User: The target is an antibiotic biosynthesis monooxygenase from Alphaproteobacteria, and the starting design is an 84-residue minibinder. How does it sit on the target?

Target: MTHPRTGQVAVIFISESTGSDEAGYAAAAEAMAELVARQPGFCGVDWVGSAEGGEITISYWADDASAAAWRTHPDHARIQHEGRGKWLKRYDLMVVDIRRGHVWER

Starting design: MVELTRKELKRIFRVMEDFKKLVSEPQREKYADLLEDLEEIFERFQPKLAATDDDDKIFEVEMSDELIEFIKAMFRMFLSLLYQ

Backbone model:
């Protein structure tokens, strides 16, 4: 059986937050959740935090074009500009094609 | 107890619904107890939120430290999409 994400594009985002902006933070998160939920080609998100303070967020897209459209979305760019440097101190971003997958559970 | 405005509570519940809809099944299962705790708070407060239109009205809400940290984590996850 083919993994449901086979053929999707993943945007892998490895980040460290500043931990320091409460004004506008929650409103921006809410706006982003609503915007991405309506974005054509958005297929979901996964998230992992660590005890060492880093986080991994992976967004999934139907194809590279839909991921690119998200990155260039005017509301996305505007909110990103307003929040740049406030909420994150660094990140590493990679765009990959999902060739195959496998789920195992105990 | 934490003090939250009507506006803040509505935002938390809206983000919770988006989280449940958008994350994978393993993520929903991992946080199932915390999501259930939030859903119980939502059901208790929804009539109170509906009974007023004053978004600045303050409610006292019982939340564990673990639940507070989970809410913050949900917000951080969605904020990360700003950079993707």
């Amino acid at each position: 059986m083919t993994h449901p994400r086979t053929g999707q594009v993943a945007v892998i985002f490895i980040s460290e937050s500043t931990g320091s902006d409460e004004a506008g933070y929650a409103a921006a998160a809410e706006a982003m959740a609503e915007l991405v939920a309506r974005q054509p080609g958005f297929c979901g998100v996964d998230w992992v935090g660590s005890a060492e303070g880093g986080e991994i967020t992976i967004s999934y897209w139907a194809d590279d074009a839909s991921a690119a459209a998200w990155r260039t979305h005017p509301d996305h760019a505007r909110i990103q500009h307003e929040g740049r440097g406030k909420w994150l101190k660094r990140y590493d971003l990679m765009v990959v094609d999902i060739r195959r997958g496998h789920v195992w559970e105990r | 107890m934490v003090e939250l405005t009507r506006k803040e509570l509505k935002r938390i519940f809206r983000v919770m619904e988006d989280f449940k809809k958008l994350v994978s099944e393993p993520q929903r299962e991992k946080y199932a107890d915390l999501l259930e705790d939030l859903e119980e708070i939502f059901e208790r407060f929804q009539p109170k939120l509906a009974a007023t239109d004053d978004d600045d009205k303050i409610f006292e809400v019982e939340m564990s430290d673990e639940l507070i940290e989970f809410i913050k984590a949900m917000f951080r996850m969605f904020l990360s999409l700003l950079y993707q």

Reply: All structures and outcomes here are computed, with no experimental confirmation. The binder's first helix lies along a target helix, where binder Arg11 and Arg14 form salt bridges with target Glu30. The stretch from binder Leu22 to Tyr31 meets a target strand at Val45, Asp46 and Trp47. The binder's third helix runs over small alanines and larger nonpolar side chains, and its end makes several hydrogen bonds to the target.

User: Call the best design so far the parent, with each trial making substitutions in that binder. How does Arg14Ser compare with the parent in affinity?

Reply: Its predicted affinity matches the parent's closely. Arg14, in the binder's first helix, rests against target Glu30 and Glu34 and pairs with the charge of Glu30. Serine trades this for a hydrogen bond to Glu34, so that salt bridge seems replaceable. The parent stays.

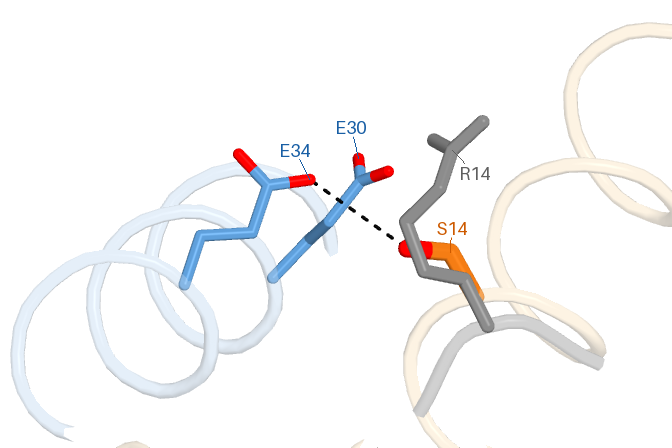
Arg14Ser beside target Glu30 and Glu34, with the old side chain gray, the new one orange and target residues blue. Dashes in these pictures mark polar contacts in a single prediction; only those that persist from model to model count as bonds in the text.

User: Should Asp18Phe be considered a gain-of-binding variant?

Reply: Yes, it is predicted to gain binding. Asp18, also in the binder's first helix, touches target Ala33 but holds a negative charge near target Glu34. Phenylalanine lies against both and reaches target Ala37. Removing repulsion and covering nonpolar surface probably both help. This design becomes the parent.

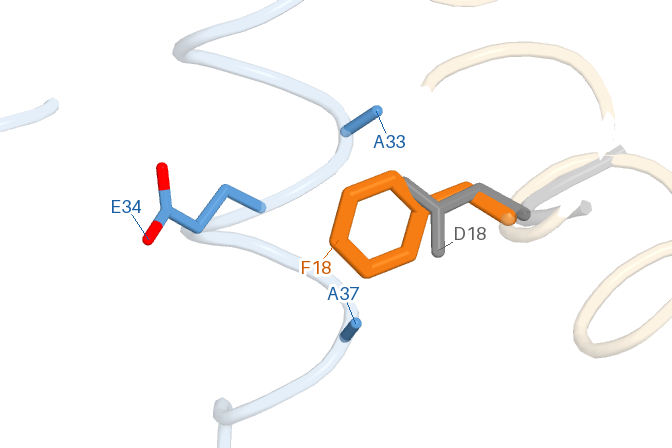
Asp18Phe with target Ala33, Glu34 and Ala37.

User: Is the interaction likely to be reinforced by Pro26Arg?

Reply: No, it is predicted to stay much as it is. At this position in the binder's second helix, neither proline nor arginine makes a lasting target contact, so the added charge has no evident partner. Proline is kept.

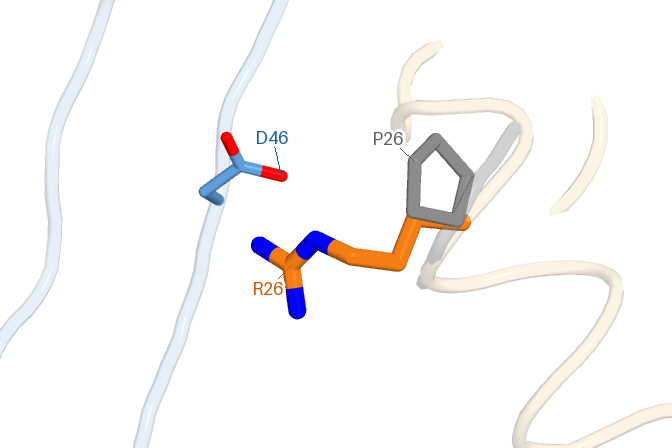
Pro26Arg with target Asp46.

User: Is the design a worse binder than the parent after Glu69Ser?

Reply: No, it is expected to bind about the same. Position 69 is in the binder's third helix, but neither the charged glutamate nor the small serine steadily engages the target. The parent is unchanged.

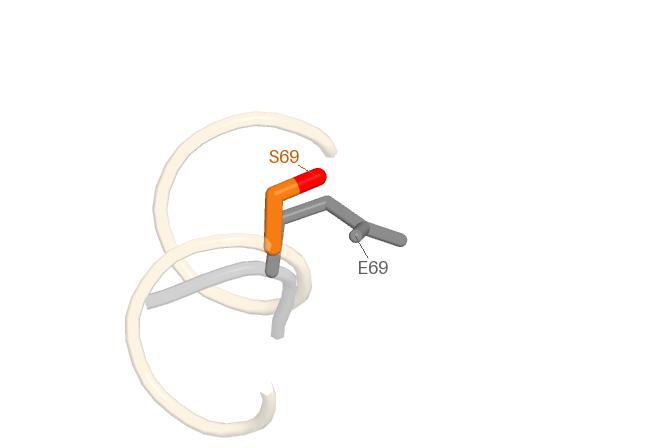
Glu69Ser, with no target residue close enough to be drawn.

User: How does Arg11Glu together with Arg14Phe compare with the parent?

Reply: Its predicted affinity falls short. Binder Arg11 lies over target Ala26 and Ala27 and forms a salt bridge with Glu30; glutamate keeps only the Ala26 packing and brings a like charge near Glu30. Binder Arg14 now pairs with target Glu30 and Glu34, though it sits near the positive target Arg38. Phenylalanine touches both glutamates but cannot pair with them. Poorer charge matching is a plausible cause, although the trial does not separate the substitutions. Neither is kept.

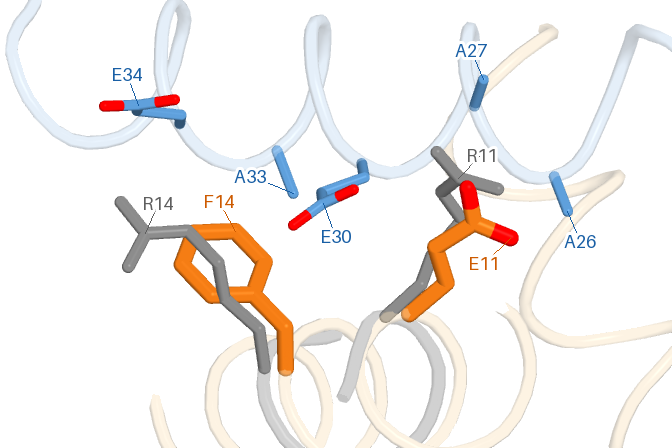
Arg11Glu and Arg14Phe with target Ala26, Ala27, Glu30, Ala33 and Glu34.

User: Does Met77Phe count as a gain-of-binding variant?

Reply: No, it is predicted to lose binding. Met77, in the binder's third helix, fits against target Val45 and Trp47. Phenylalanine keeps both and adds target Thr57, so the contacts alone do not explain the loss. Perhaps a flexible side chain fits these strands better than a rigid ring. Methionine stays.

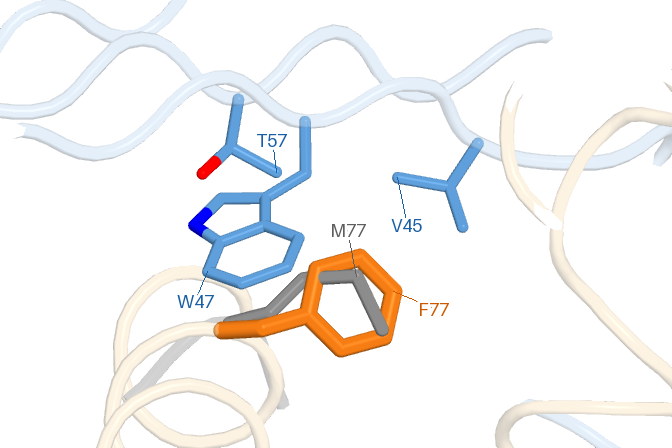
Met77Phe with target Val45, Trp47 and Thr57.

User: Is Ser80Asp likely to reinforce the interaction?

Reply: No, the modelled interaction is about as strong as before. Ser80, late in the binder's third helix, touches target Phe13 and Thr57 and hydrogen bonds to the threonine. Aspartate preserves all this and also reaches target Glu55, where like charges may offset the extra contact. It is not adopted.

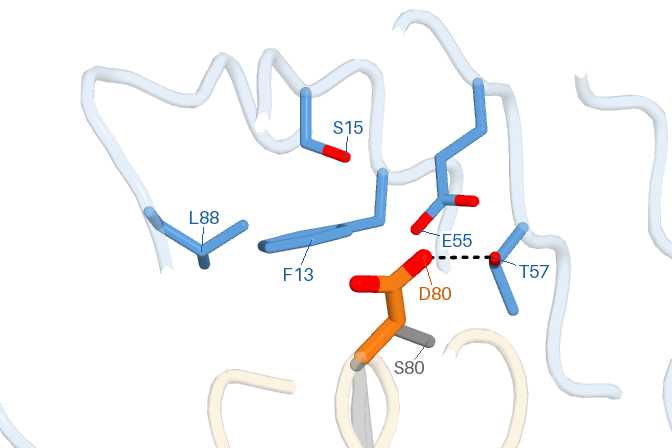
Ser80Asp with target Phe13, Ser15, Glu55, Thr57 and Leu88.

User: Does Val15Thr make a worse binder than the parent?

Reply: No, predicted binding is about the same. Val15, in the binder's first helix, leans on target Glu30, while the similarly sized but more polar threonine only grazes it. That packing appears to contribute little. Valine remains.

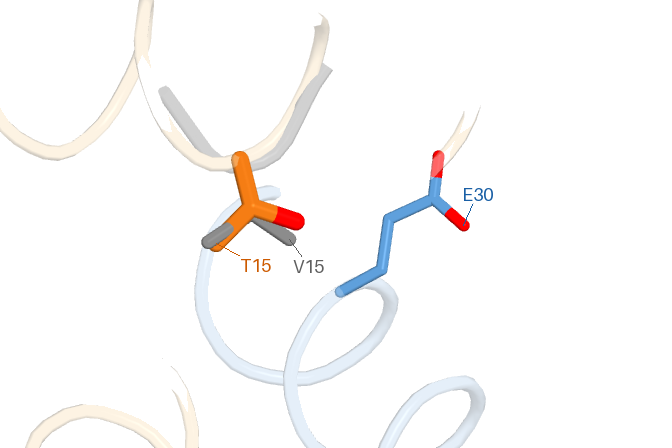
Val15Thr with target Glu30.

User: How does the variant with Tyr31Leu and Phe78Tyr compare in affinity?

Reply: It is predicted to fall short of the parent. In the binder's second helix, leucine loses the contact that Tyr31 makes with target Trp47. In the third, tyrosine still covers target Ala29 and Ala33, as Phe78 does, but brings a hydroxyl to a nonpolar patch. Binder Leu22 also loses contact with target Ala37. Either substitution could be responsible, and both are dropped.

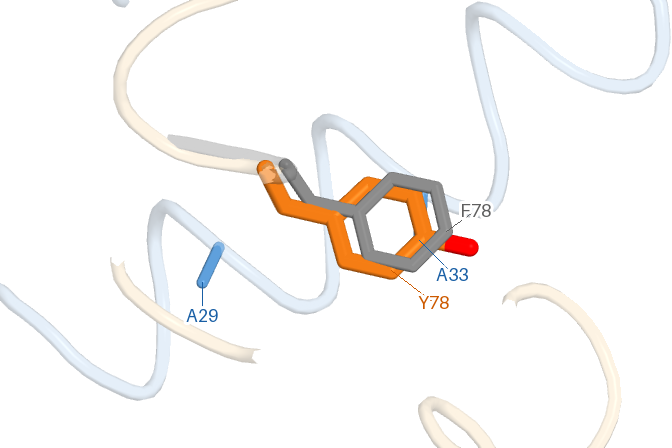
Phe78Tyr with target Ala29 and Ala33.

User: Should Ser80Ala be considered a gain-of-binding variant?

Reply: No, its computed effect is neutral. Alanine still sits against target Phe13 and Thr57 but lacks the hydroxyl that bonds to Thr57. That hydrogen bond therefore looks dispensable. The parent keeps serine.

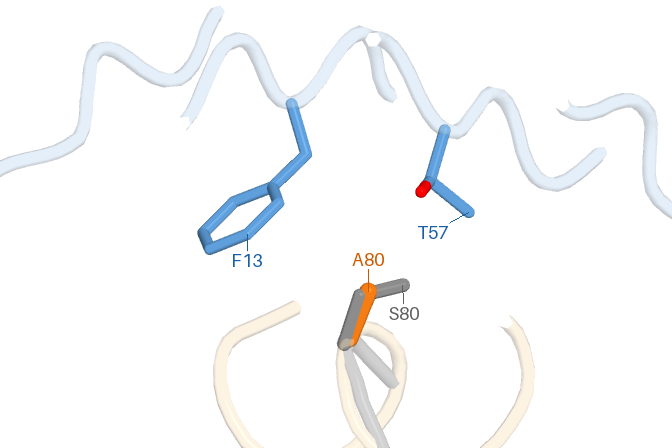
Ser80Ala with target Phe13 and Thr57.

User: Are Leu22Asp and Phe78Asp together likely to reinforce the interaction?

Reply: No, they are predicted to undermine it severely. In the parent, binder Leu22 nestles against target Ala37 and Phe42 and shares a backbone hydrogen bond with target Val45, while binder Phe78 covers target Ala29 and Ala33. The variant cannot be placed reliably on the target, so its contacts are unknown. Burying charges at these nonpolar sites would probably be costly, but the blame cannot be divided. The parent stands.

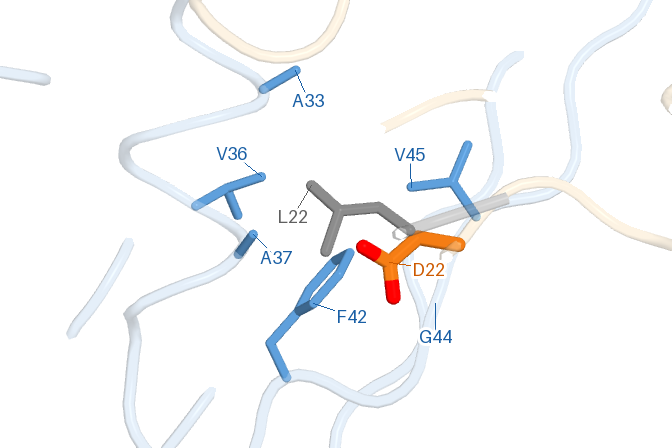
Leu22Asp with target Ala33, Val36, Ala37, Phe42, Gly44 and Val45.

User: Is it a worse binder after Phe78Asn alone?

Reply: Yes, it is predicted to bind far worse. The smaller, polar asparagine keeps target Ala29 but no longer reaches Ala33. Nearby, binder Leu79 loses target Ala28 and binder Leu81 loses target Val36, although binder Gln84 gains a hydrogen bond to the backbone of target Ser59. Alanines leave room for a large ring to lie against a helix, and this one may also seat its neighbours. Phenylalanine is kept.

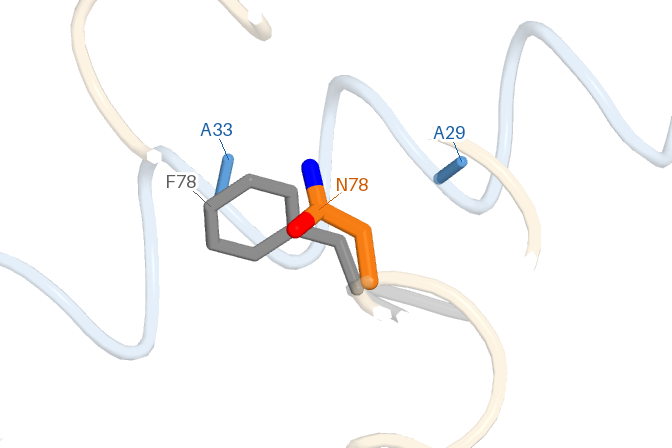
Phe78Asn with target Ala29 and Ala33.

User: Where does Arg76Tyr with Phe78Val stand against the parent?

Reply: Its predicted affinity falls far short. Arg76, in the binder's third helix, makes a salt bridge with target Glu55 that tyrosine cannot form, and valine offers much less surface than phenylalanine to target Ala29 and Ala33. No dependable bound arrangement emerges, so new contacts cannot be described. The result fits a need for the ring at binder position 78, but the separate cost of Arg76Tyr is unknown. Neither carries forward.

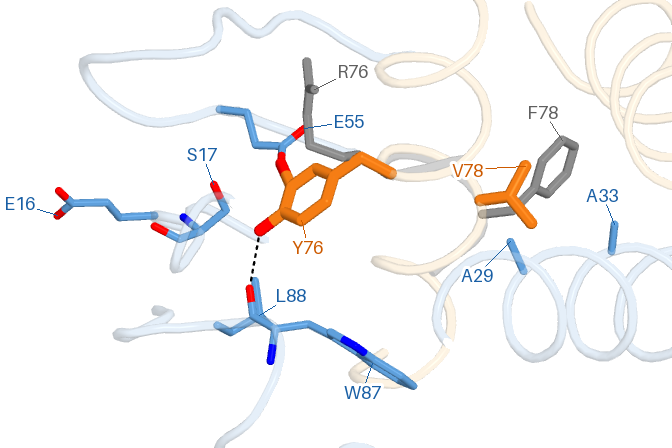
Arg76Tyr and Phe78Val with target Glu16, Ser17, Ala29, Ala33, Glu55, Trp87 and Leu88.

User: Is Leu79Gly a gain-of-binding variant?

Reply: Yes, a gain is predicted. Leu79, in the binder's third helix, contacts target Tyr25, Ala28, Ala29 and Trp87, whereas glycine only brushes Tyr25 and Ala29. Target Tyr25 also loses its contact with binder Phe75 and gains a hydrogen bond to the backbone of binder Ser80. Glycine usually costs both packing and helix stability, but here removing the side chain may give the tyrosine room to reach the backbone. This design becomes the parent.

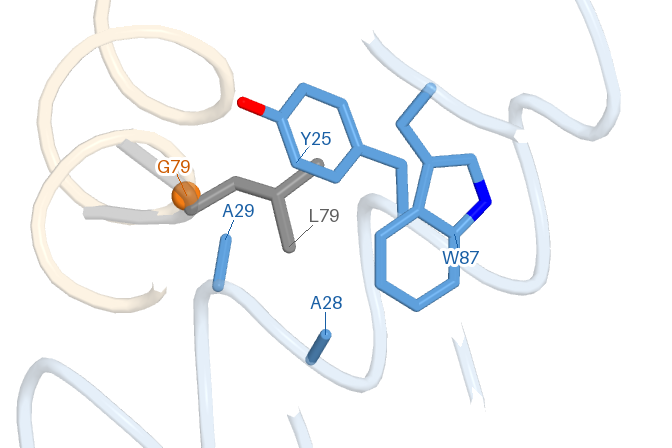
Leu79Gly with target Tyr25, Ala28, Ala29 and Trp87.

User: On this parent, is Pro26Arg likely to reinforce the interaction?

Reply: No, it is expected to leave it as is. Neither residue holds a contact with the target in this background either, and proline stays.

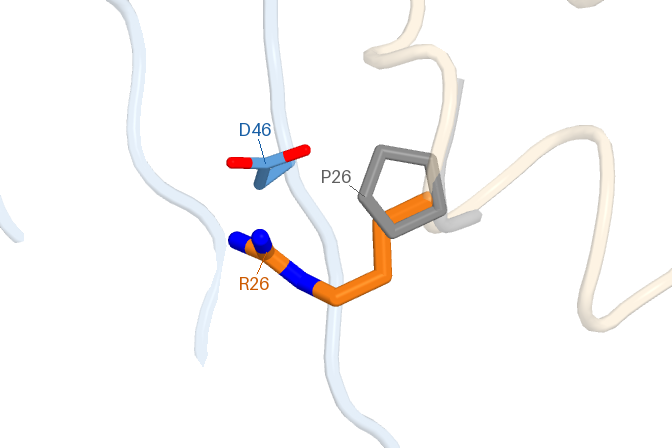
Pro26Arg with target Asp46.

User: Is the design a worse binder after Arg11Tyr?

Reply: Yes, its predicted binding is far worse. Tyrosine still touches target Ala27 and Glu30, but gives up target Ala26 and the salt bridge to Glu30. Binder Ser80 picks up packing against target Thr57, evidently without making up the difference. Since the variant containing Arg11Glu also fares worse, a long, positive side chain seems to suit this position. Arginine is retained.

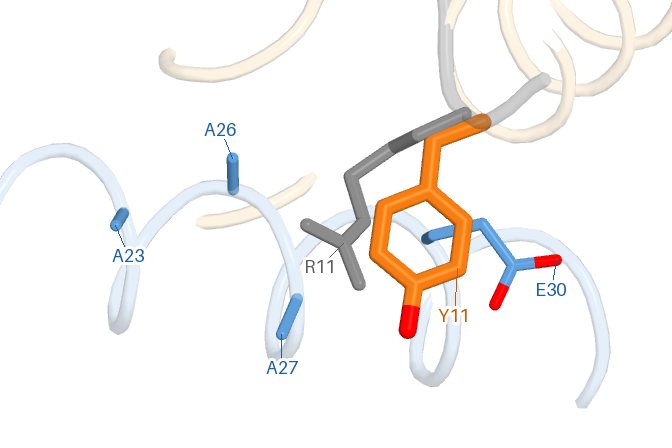
Arg11Tyr with target Ala23, Ala26, Ala27 and Glu30.

User: How does Val23Thr with Lys72Arg compare with the parent?

Reply: It is predicted to outperform the parent. In the loop after the binder's first helix, Val23 hardly reaches target Val45, while threonine settles against it. In the third helix, Lys72 has no stable target contact, and arginine just skims the oppositely charged target Glu22. Binder Tyr83 also regains a hydrogen bond to the backbone of target Gly83 that the starting design has. These small changes may add up, but neither substitution can be credited alone. Both enter the parent.

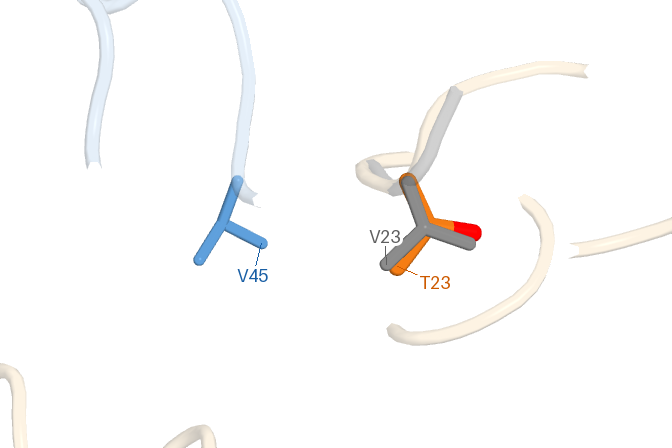
Val23Thr with target Val45.

User: With those in place, should Pro26Arg be considered a gain-of-binding variant?

Reply: No, its predicted effect is neutral. Proline makes no steady contact, and arginine only grazes target Val103, apparently too lightly to matter. The parent is unchanged.

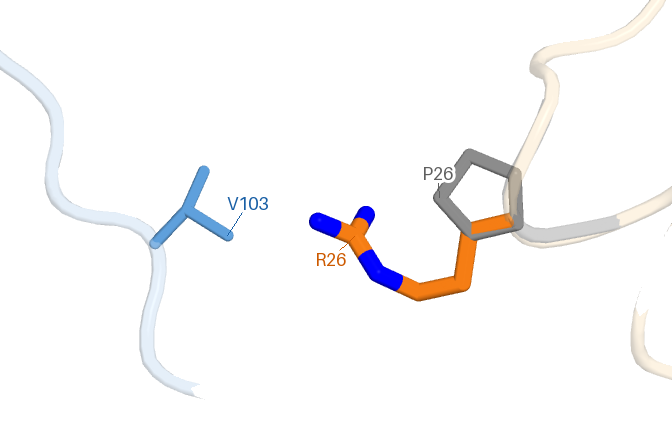
Pro26Arg with target Val103.

User: Is the interaction likely to be reinforced by Gln46Lys?

Reply: No, it is predicted to remain about the same. Neither glutamine nor lysine at this site in the binder's second helix keeps in touch with the target. Glutamine stays.

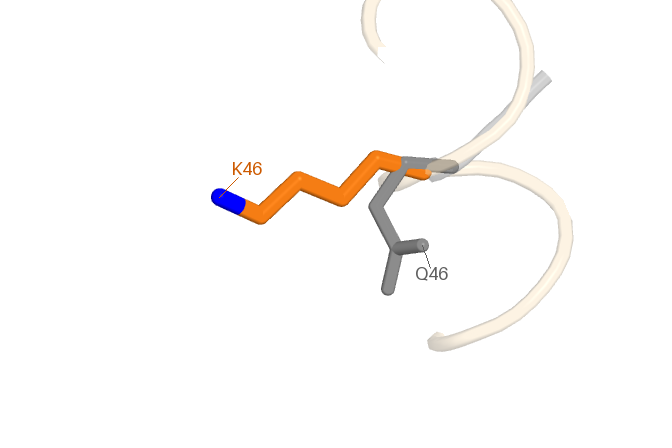
Gln46Lys, with no target residue close enough to be drawn.

User: Which design is best overall?

Reply: The one carrying Asp18Phe, Val23Thr, Lys72Arg and Leu79Gly. It is predicted to bind far better than the starting design, and its interface is modelled with confidence.

Final design: MVELTRKELKRIFRVMEFFKKLTSEPQREKYADLLEDLEEIFERFQPKLAATDDDDKIFEVEMSDELIEFIRAMFRMFGSLLYQ

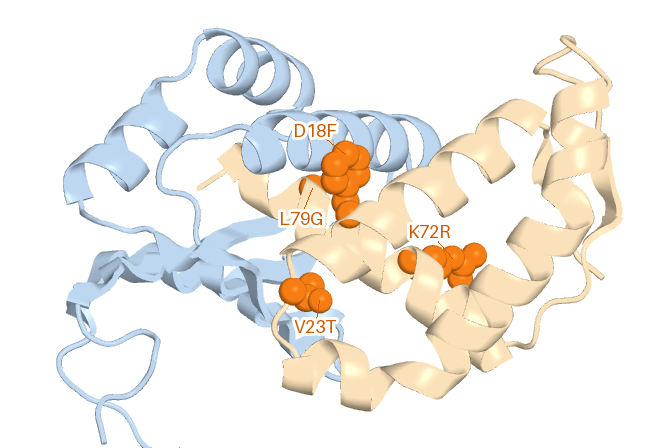
The whole final complex, with the target pale blue, the binder pale orange and the side chains that differ from the start as orange spheres.

User: What does this target want from a binder?

Reply: The predictions favor nonpolar rings over the target's helical alanines: binder Phe78 on Ala29 and Ala33, and binder Phe18 on Ala33 and Ala37. They also favor a positive binder Arg11 beside target Glu30, whereas binder position 14 tolerates serine.

Along the target's strands, they favor flexible methionine over phenylalanine at binder position 77. Binder Leu22, Tyr31 and Arg76 supply nonpolar packing, an aromatic contact and a salt bridge, respectively, and seem worth keeping, though none is changed alone. Binder Thr23 and Arg72 are supported only as a pair. Glycine is favored over leucine at binder position 79, and position 80 accepts serine, alanine or aspartate. Binder Leu81 through Gln84 add packing and hydrogen bonds, but no trial tests them.

The predictions argue against acidic side chains at binder positions 11 and 18, which face target glutamates, against tyrosine at 11, and against a small or polar residue at 78. Substitutions at binder positions 26, 46 and 69, which have little or no target contact, bring no predicted gain.